The target is a metal-dependent transcriptional regulator from Thermotogota. Its site is a largely helical surface, with a hydrophobic patch bordered by charged side chains.

Target sequence: MGRGRKKVLTPALEDYLVVIYDIQNKQPAARISSIARRVGVSLPSVTNAVRRLADLGYVNYEKYGLIVLTPKGKRKAQNMKVLQRRIGNFFHYVIGVSEDIAEKLARHLSHFLNTKTRQRIRNFYKIIVDFDPSRAEELRAFIEESRRLVNASTLPPDVLQDLESGAPEDETEEEEE

Starting minibinder, 63 residues: SSSAKKVSVSPGLMFLMLVNPKYAKAVLKKMKEKGLSLEPEQLKKVLKGIKEVEEEMKLEEEQ

Backbone model:
């Protein structure tokens, strides 16, 4: 009986909205099969999720299995995409975690952050959007230096030496607690 | 243009370009003046980022 038993917008349904939004950026409507392929779930699962989204007023059914976001659905998906982009870019470019981990963190956090926290993140980003070039360059320089210092502190030199001598692997940015 | 040298930029510069469209456009313009262009993957991210931030600003004005 999962969290979708009542008519509420669950994290799983929010993920469907974002996927439908992404599809509609390239096509005028989304097919259930395209959604299923993109999410990696069965057609019946997508059909059920889409029905629940329609009941909540986020999508409309069109003929031939096409799905279209309502204005409410589009606004919600856009807000989620923006929030996920902000969180993901912070973790990936500023903190230096791998892109796949940053994307996963962004998706999870976007579902569970309260409205006030989302507004504070939005307002913080708006300050950076309004930076003149001098302020932007100061922030860039800080990020570059902080990344160097974090990288130097994340692995002991003897561990880095062992990795360089012993294991030819495709290396990603390493994540530490 | 067709002969521009492809370069990649640092993570800090990418962050600023993804967050601040005015800054991103200024950097791209200066790179073009110097015969430089971003590597295709970074350029794609920056152009998408400019579009997304500008669309977000438009939505905020409509709210």
């Amino acid at each position: 009986m999962g969290r979708g038993r009542k008519k509420v917008l669950t994290p799983a349904l929010e993920d469907y909205l974002v996927v439908i939004y992404d599809i509609q950026n390239k096509q005028p409507a989304a097919r259930i099969s395209s959604i299923a392929r993109r999410v990696g779930v069965s057609l019946p699962s997508v059909t059920n999720a889409v029905r629940r989204l329609a009941d909540l007023g986020y999508v409309n059914y069109e003929k031939y299995g096409l799905i279209v976001l309502t204005p409410k659905g589009k606004r919600k998906a856009q807000n989620m995409k923006v929030l996920q982009r902000r969180i993901g870019n912070f973790f990936h470019y500023v903190i230096g975690v791998s892109e796949d981990i940053a994307e996963k963190l962004a998706r999870h956090l976007s579902h569970f952050l309260n409205t006030k926290t989302r507004q504070r993140i939005r307002n913080f980003y708006k300050i950076i959007v309004d930076f003149d070039p001098s302020r932007a360059e100061e922030l860039r320089a800080f990020i570059e230096e902080s990344r160097r210092l974090v990288n130097a502190s994340t692995l002991p030199p003897d561990v880095l030496q062992d990795l360089e001598s012993g294991a030819p692997e495709d290396e990603t940015e390493e994540e530490e607690e | 243009s067709s002969s521009a040298k492809k370069v990649s930029v640092s993570p800090g510069l990418m962050f600023l370009m993804l967050v601040n469209p005015k800054y991103a456009k200024a950097v791209l313009k200066k790179m073009k003046e110097k015969g430089l262009s971003l590597e295709p993957e970074q350029l794609k991210k920056v152009l998408k980022g400019i579009k997304e931030v500008e669309e977000e600003m438009k939505l905020e004005e409509e709210q």

All structures and effects on binding described here are computed estimates, presumably reasonable but never measured.

Residues numbered up to 63 below are the binder's, and higher numbers are the target's. At the start, binder helix 1 lies across the patch around Tyr93, Tyr125 and Ile143, while glutamates on helix 3 face Arg85, Arg86 and Arg122. Each design is made from the template, meaning the best design so far, initially the starting sequence.

Introducing tryptophan in place of Pro11 and serine in place of Leu59 greatly decreases predicted affinity. In the template, Pro11 rests against target Tyr93 and Arg147, while Leu59 only grazes Gln78. The variant cannot be placed reliably on the target. Tryptophan may be too bulky for the start of helix 1, but its effect is not isolated.

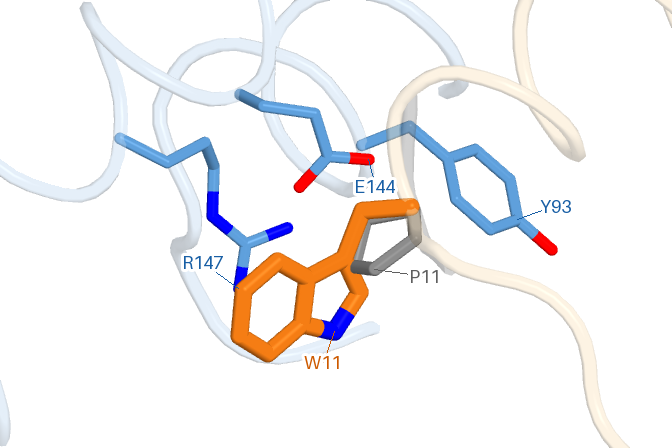
Tryptophan (orange) in place of Pro11 (gray), with target Tyr93, Glu144 and Arg147 in blue. Throughout, dashed lines are the polar contacts of just the one model drawn; the text goes by what most predictions agree on, which may be fewer bonds.

Leucine in place of Phe15, with methionine in place of Leu59, is predicted to disfavor binding. From helix 1, Phe15 reaches target Asn89, Tyr93, Val94, Tyr125 and Ile143, whereas leucine keeps only Asn89 and Tyr93. Met59 settles against Gln78, but this apparently cannot make up for the lost reach of the ring.

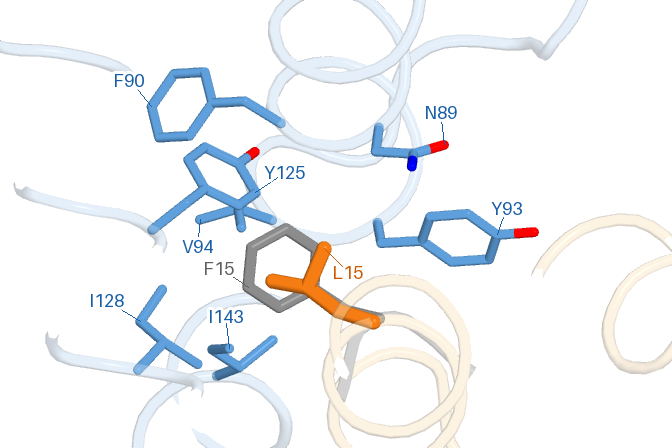
Leucine in place of Phe15, with target Asn89, Tyr93, Val94, Tyr125 and Ile143.

The modelled affinity conferred by histidine in place of Phe15, tryptophan in place of Val19 and asparagine in place of Tyr23 falls far below the template's. Originally Val19 fits against target Tyr125 and Ile128, and Tyr23, on helix 2, against Ala136. No dependable complex emerges, so polarity at position 15 and crowding at 19 are only possible causes.

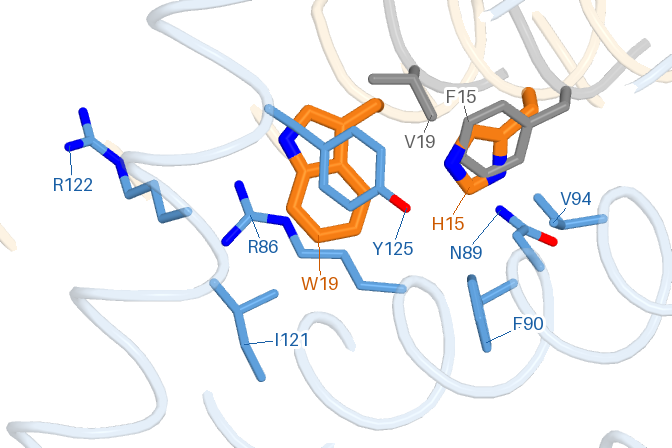
Histidine in place of Phe15 and tryptophan in place of Val19, with target Asn89, Phe90, Val94 and Tyr125.

If the binder takes tyrosine in place of Phe15 and methionine in place of Tyr23, binding is expected to stay about flat. Tyrosine keeps the phenylalanine's contacts except target Tyr125. Met23 only brushes Ala136, and binder Asn20 loses its hydrogen bond to the Ile128 backbone. Retaining a large aromatic ring probably preserves enough of the central packing.

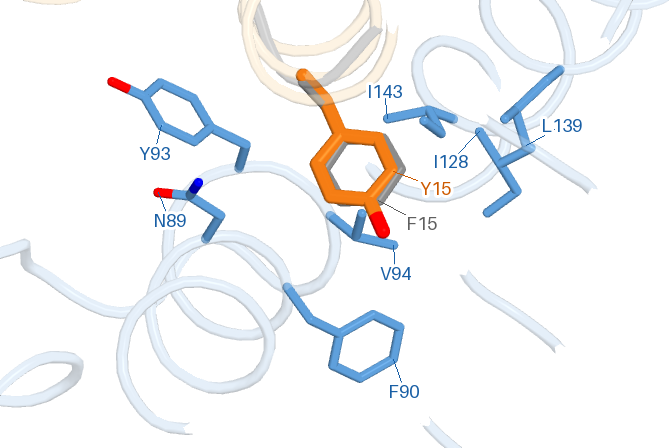
Tyrosine in place of Phe15, with target Asn89, Tyr93, Val94 and Ile143.

Introducing tyrosine in place of Phe15 alongside leucine in place of Val19 lowers predicted affinity. Tyr15 now contacts target Phe90 and hydrogen-bonds to Tyr125, and Leu19 keeps valine's partners. However, Asn20 loses its bonds to the Ile128 and Phe131 backbone, and Glu56 its salt bridge to Arg85. Since Tyr15 is tolerated in the previous design, the longer leucine, or its pairing with tyrosine, is the likelier cause.

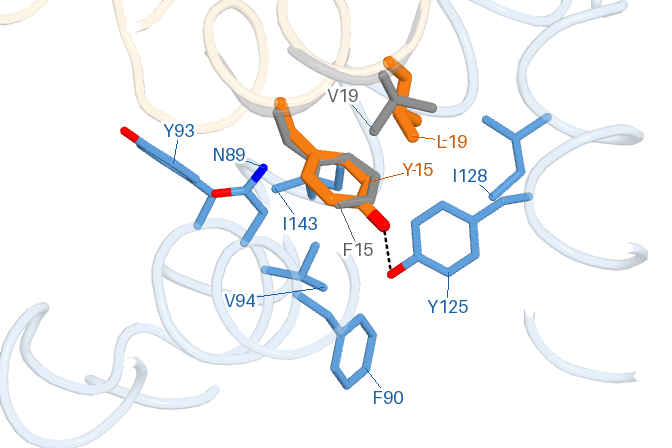
Tyrosine in place of Phe15 and leucine in place of Val19, with target Phe90, Tyr125 and Ile128.

Serine in place of Tyr23, with tyrosine in place of Leu59, has a roughly neutral influence on computed binding. Serine nearly lets go of target Ala136, while Tyr59 leans on Arg75. Elsewhere Glu56 trades Val82 for Arg122, Leu16 loses Leu139, and Asn20 loses its bond to Phe131. The gains and losses may cancel.

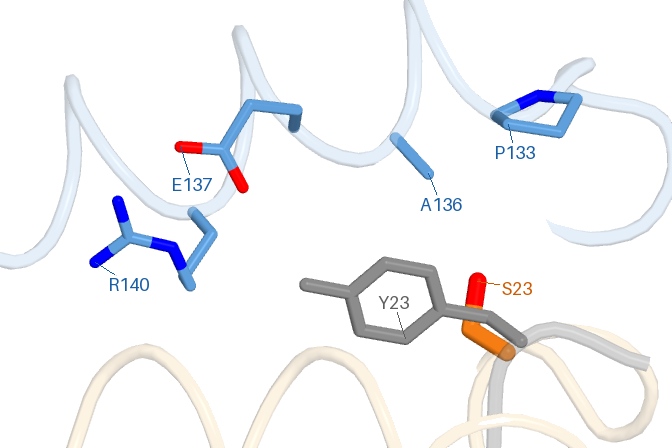
Serine in place of Tyr23, with target Pro133, Ala136 and Glu137.

The predicted affinity with alanine in place of Leu18 and leucine in place of Asn20 trails the template's by a wide margin. Leu18 normally covers target Tyr93, and Asn20, in the loop after helix 1, bonds to the target backbone. The new binding arrangement is uncertain, but alanine offers less surface and a leucine side chain cannot hydrogen-bond, so either could be responsible.

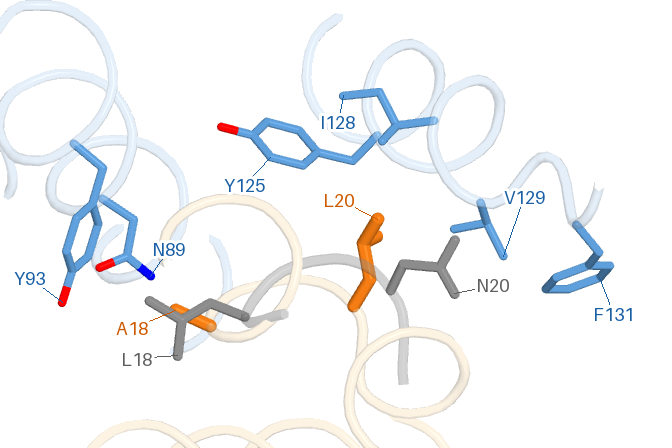
Leucine in place of Asn20 and alanine in place of Leu18, with target Tyr93, Ile128 and Phe131.

If isoleucine is put in place of Pro11 and histidine in place of Phe15, binding is expected to drop sharply. Both original residues lie against target Tyr93, and the variant has no trustworthy bound structure. Histidine, smaller and more polar than phenylalanine, may suit this patch poorly, though it is never tried alone.

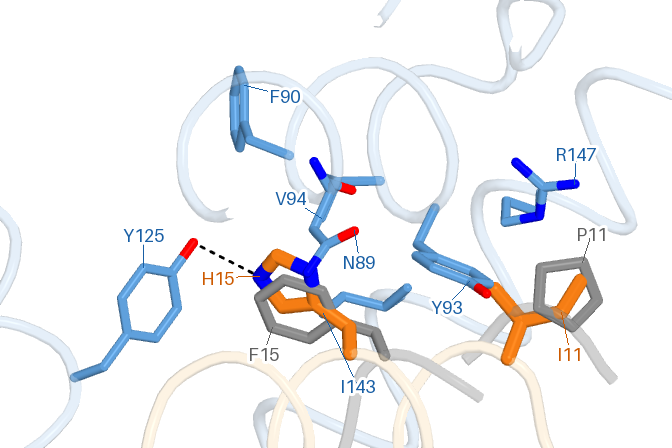
Histidine in place of Phe15 and isoleucine in place of Pro11, with target Tyr93, Ile143 and Arg147.

Introducing methionine in place of Pro11, phenylalanine in place of Val19 and leucine in place of Glu56 severely reduces modelled affinity. Two compact interface residues grow, and the charge that pairs with target Arg85 and Arg86 disappears. Crowding and lost salt bridges are both plausible, but the complex is too uncertain to tell.

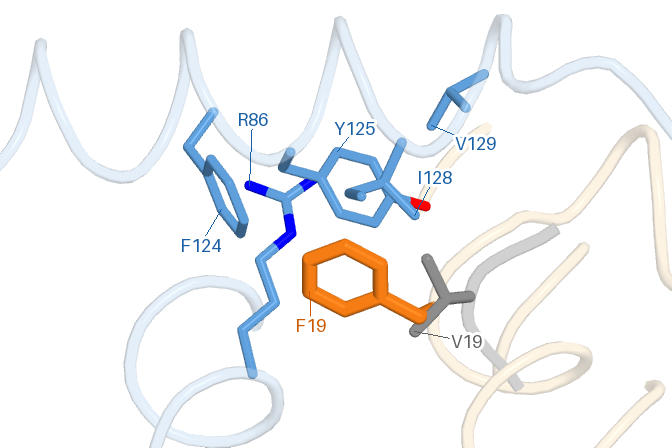
Phenylalanine in place of Val19, with target Tyr125, Ile128 and Val129.

Valine in place of Leu13, arginine in place of Tyr23 and phenylalanine in place of Gln63 together have little influence on predicted binding. Valine keeps leucine's contact with target Arg140 but not its backbone bond to Glu144, and the terminal Phe63 makes fuller contact with Arg75. Arg23 bonds to the backbone of Val129 and Phe131 as Asn20 loses its own bonds, which suggests one polar anchor can replace another.

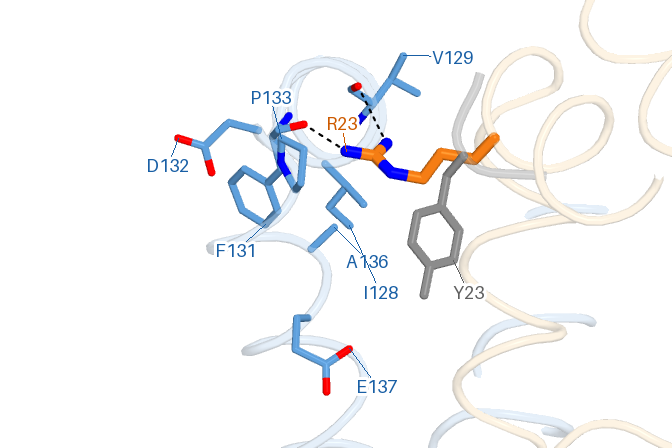
Arginine in place of Tyr23, with target Val129, Phe131 and Ala136.

The computed affinity conferred by glycine in place of Pro11 and lysine in place of Glu52 trails the template's. Glycine scarcely reaches target Tyr93 and Arg147, and lysine turns a salt bridge with Arg85 into a meeting of positive charges. Either could outweigh the contact Tyr23 gains with Glu137.

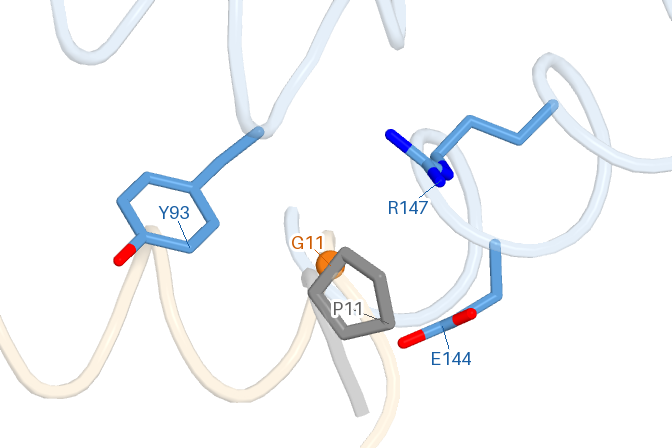
Glycine in place of Pro11, with target Tyr93, Glu144 and Arg147.

If the binder carries valine in place of Leu13 and aspartate in place of Val53, binding is predicted to hold about level. Val13 again touches target Arg140 without bonding to Glu144. Position 53, previously marginal on helix 3, forms salt bridges with Arg85 and Arg86, but Glu56 loses its bridge to Arg85. The extra acid seems mainly to redistribute charge pairing.

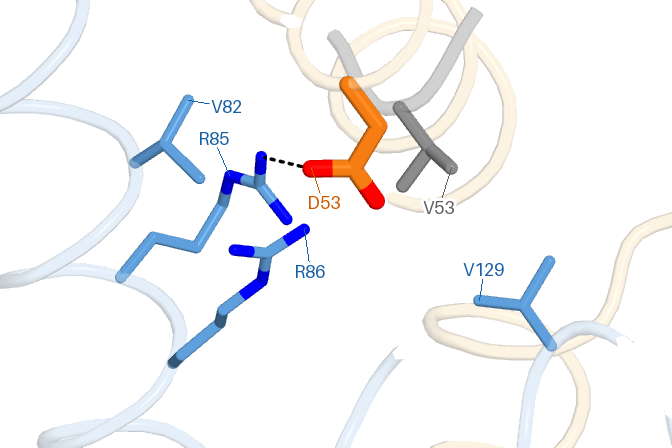
Aspartate in place of Val53, with target Arg85, Arg86 and Val129.

Introducing proline in place of Val19 and glutamine in place of Glu60 leaves predicted affinity essentially unchanged. Proline keeps target Tyr125 and exchanges Ile128 for Val129. The salt bridges from Glu60 to Arg122 and Lys126 vanish, as do Asn20's hydrogen bonds. Phe15 gains contact with Phe90 and Ile128, which may compensate.

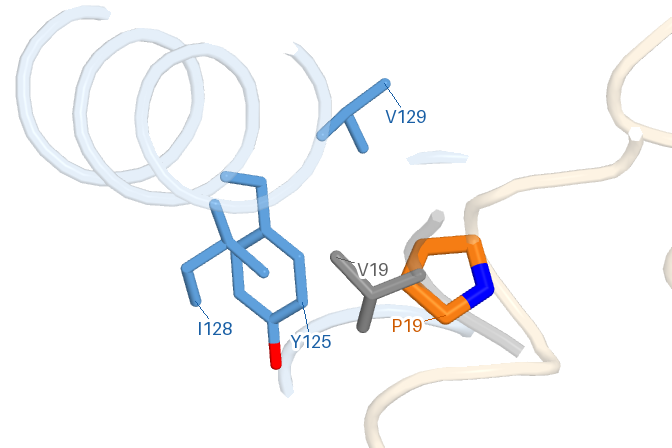
Proline in place of Val19, with target Tyr125, Ile128 and Val129.

Leucine in place of Ser8, with serine in place of Leu13, favors modelled binding. Loop position 8 makes no lasting target contact before or after, and Ser13 only skims Arg140 and Glu144, which leucine engages. Tyr23 gains contact with Glu137, but the contacts do not really explain the improvement. Both substitutions enter the template.

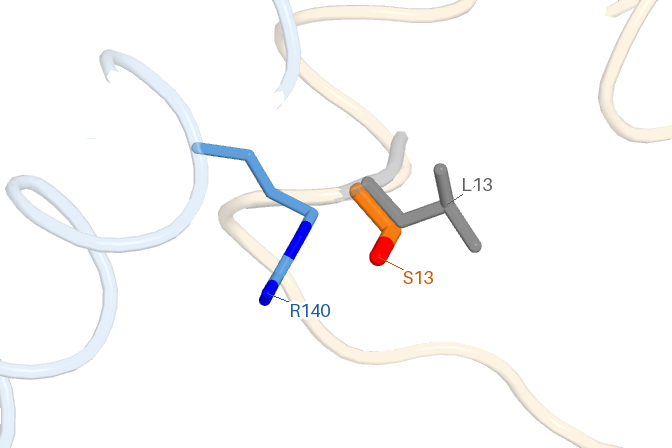
Serine in place of Leu13, with target Arg140.

The predicted affinity conferred by alanine in place of Gly12 and lysine in place of Met31 exceeds that of the new template. Where glycine offers a backbone hydrogen bond to target Glu144, alanine nestles against Arg140, Ile143 and Glu144. Binder Ala26 also meets Pro133. The added methyl plausibly fills a gap and steadies helix 1, although Lys31, on helix 2 with no persistent target contact, could contribute indirectly. Both are carried forward.

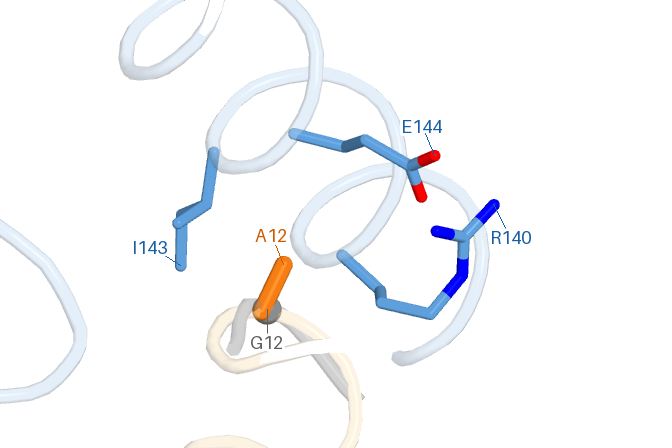
Alanine in place of Gly12, with target Arg140, Ile143 and Glu144.

If helix 3 receives glutamine in place of Glu52, aspartate in place of Glu56 and phenylalanine in place of Leu59, binding is expected to go up. Leu59 has no stable partner in the template, whereas phenylalanine lies along target Arg75, Gln78 and Asn79. Gln52 stays against Arg85 without the salt bridge, and Asp56 keeps Val82 and Arg85 while Glu60 takes over Arg86. The broader packing may explain the gain, but the three are not separated, and all join the template.

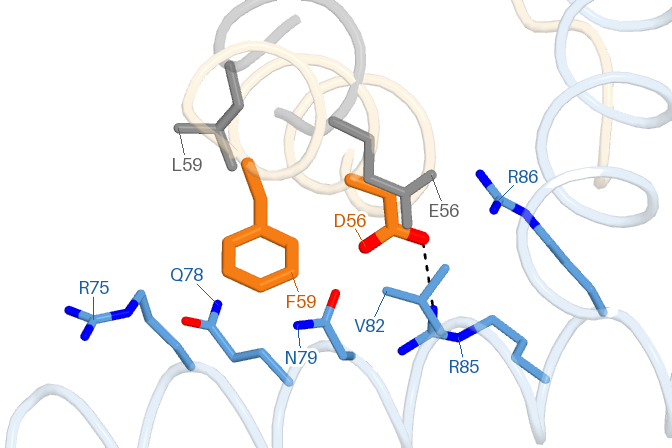
Aspartate in place of Glu56 and phenylalanine in place of Leu59, with target Arg75, Gln78, Asn79, Val82 and Arg85.

Introducing serine in place of Ala26 and alanine in place of Glu61 leaves computed affinity about the same. Serine keeps the contact with target Pro133, Ala61 gives up only a glancing approach to Arg122, and Ser13 now rests on Arg140. Neither substitution is kept.

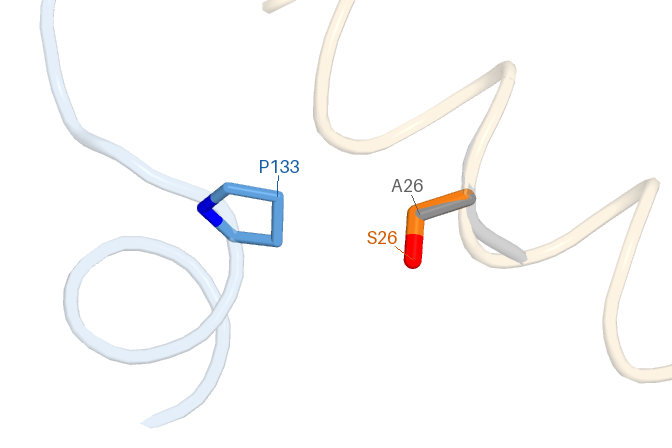
Serine in place of Ala26, with target Pro133.

The best design therefore carries Leu8, Ala12, Ser13, Lys31, Gln52, Asp56 and Phe59. It is predicted to bind far better than the starting design, and its interface is modelled with confidence.

Final sequence: SSSAKKVLVSPASMFLMLVNPKYAKAVLKKKKEKGLSLEPEQLKKVLKGIKQVEEDMKFEEEQ

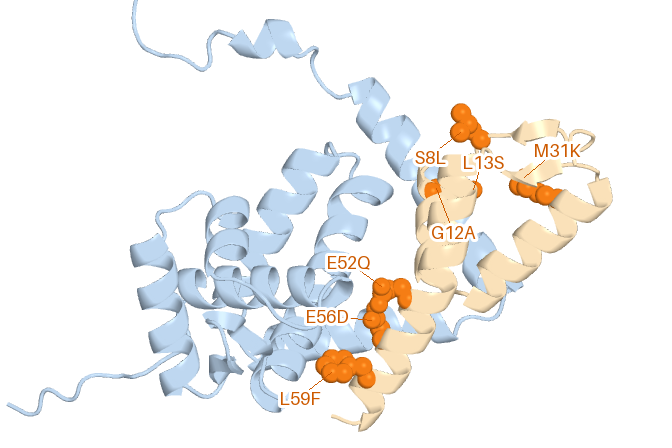
The final complex, with the target pale blue, the binder pale orange and side chains that differ from the start as orange spheres.

For this target, the predictions favor a hydrophobic face on helix 1, centered on a large aromatic ring at position 15 against target Tyr93, Val94 and Ile143. Phenylalanine serves, and tyrosine is tolerated beside Val19. Around it they favor proline at 11, alanine at 12, leucines at 16 and 18, and a compact valine or proline at 19. Asn20 bonds to the target backbone at Ile128 and Phe131, though some designs lose those bonds without a net cost, and position 23 accepts varied side chains. On helix 3, the favored combination has acids at 56 and 60 facing Arg85, Arg86 and Arg122, glutamine at 52, and phenylalanine at 59 along Arg75, Gln78 and Asn79.

The predictions argue against leucine or histidine at 15, larger residues at 19, replacing Pro11, stripping Leu18 and Asn20 together, and placing a positive charge at 52 beside target Arg85. Each of these cautions rests on designs with several substitutions, so the cost of any single one remains an inference.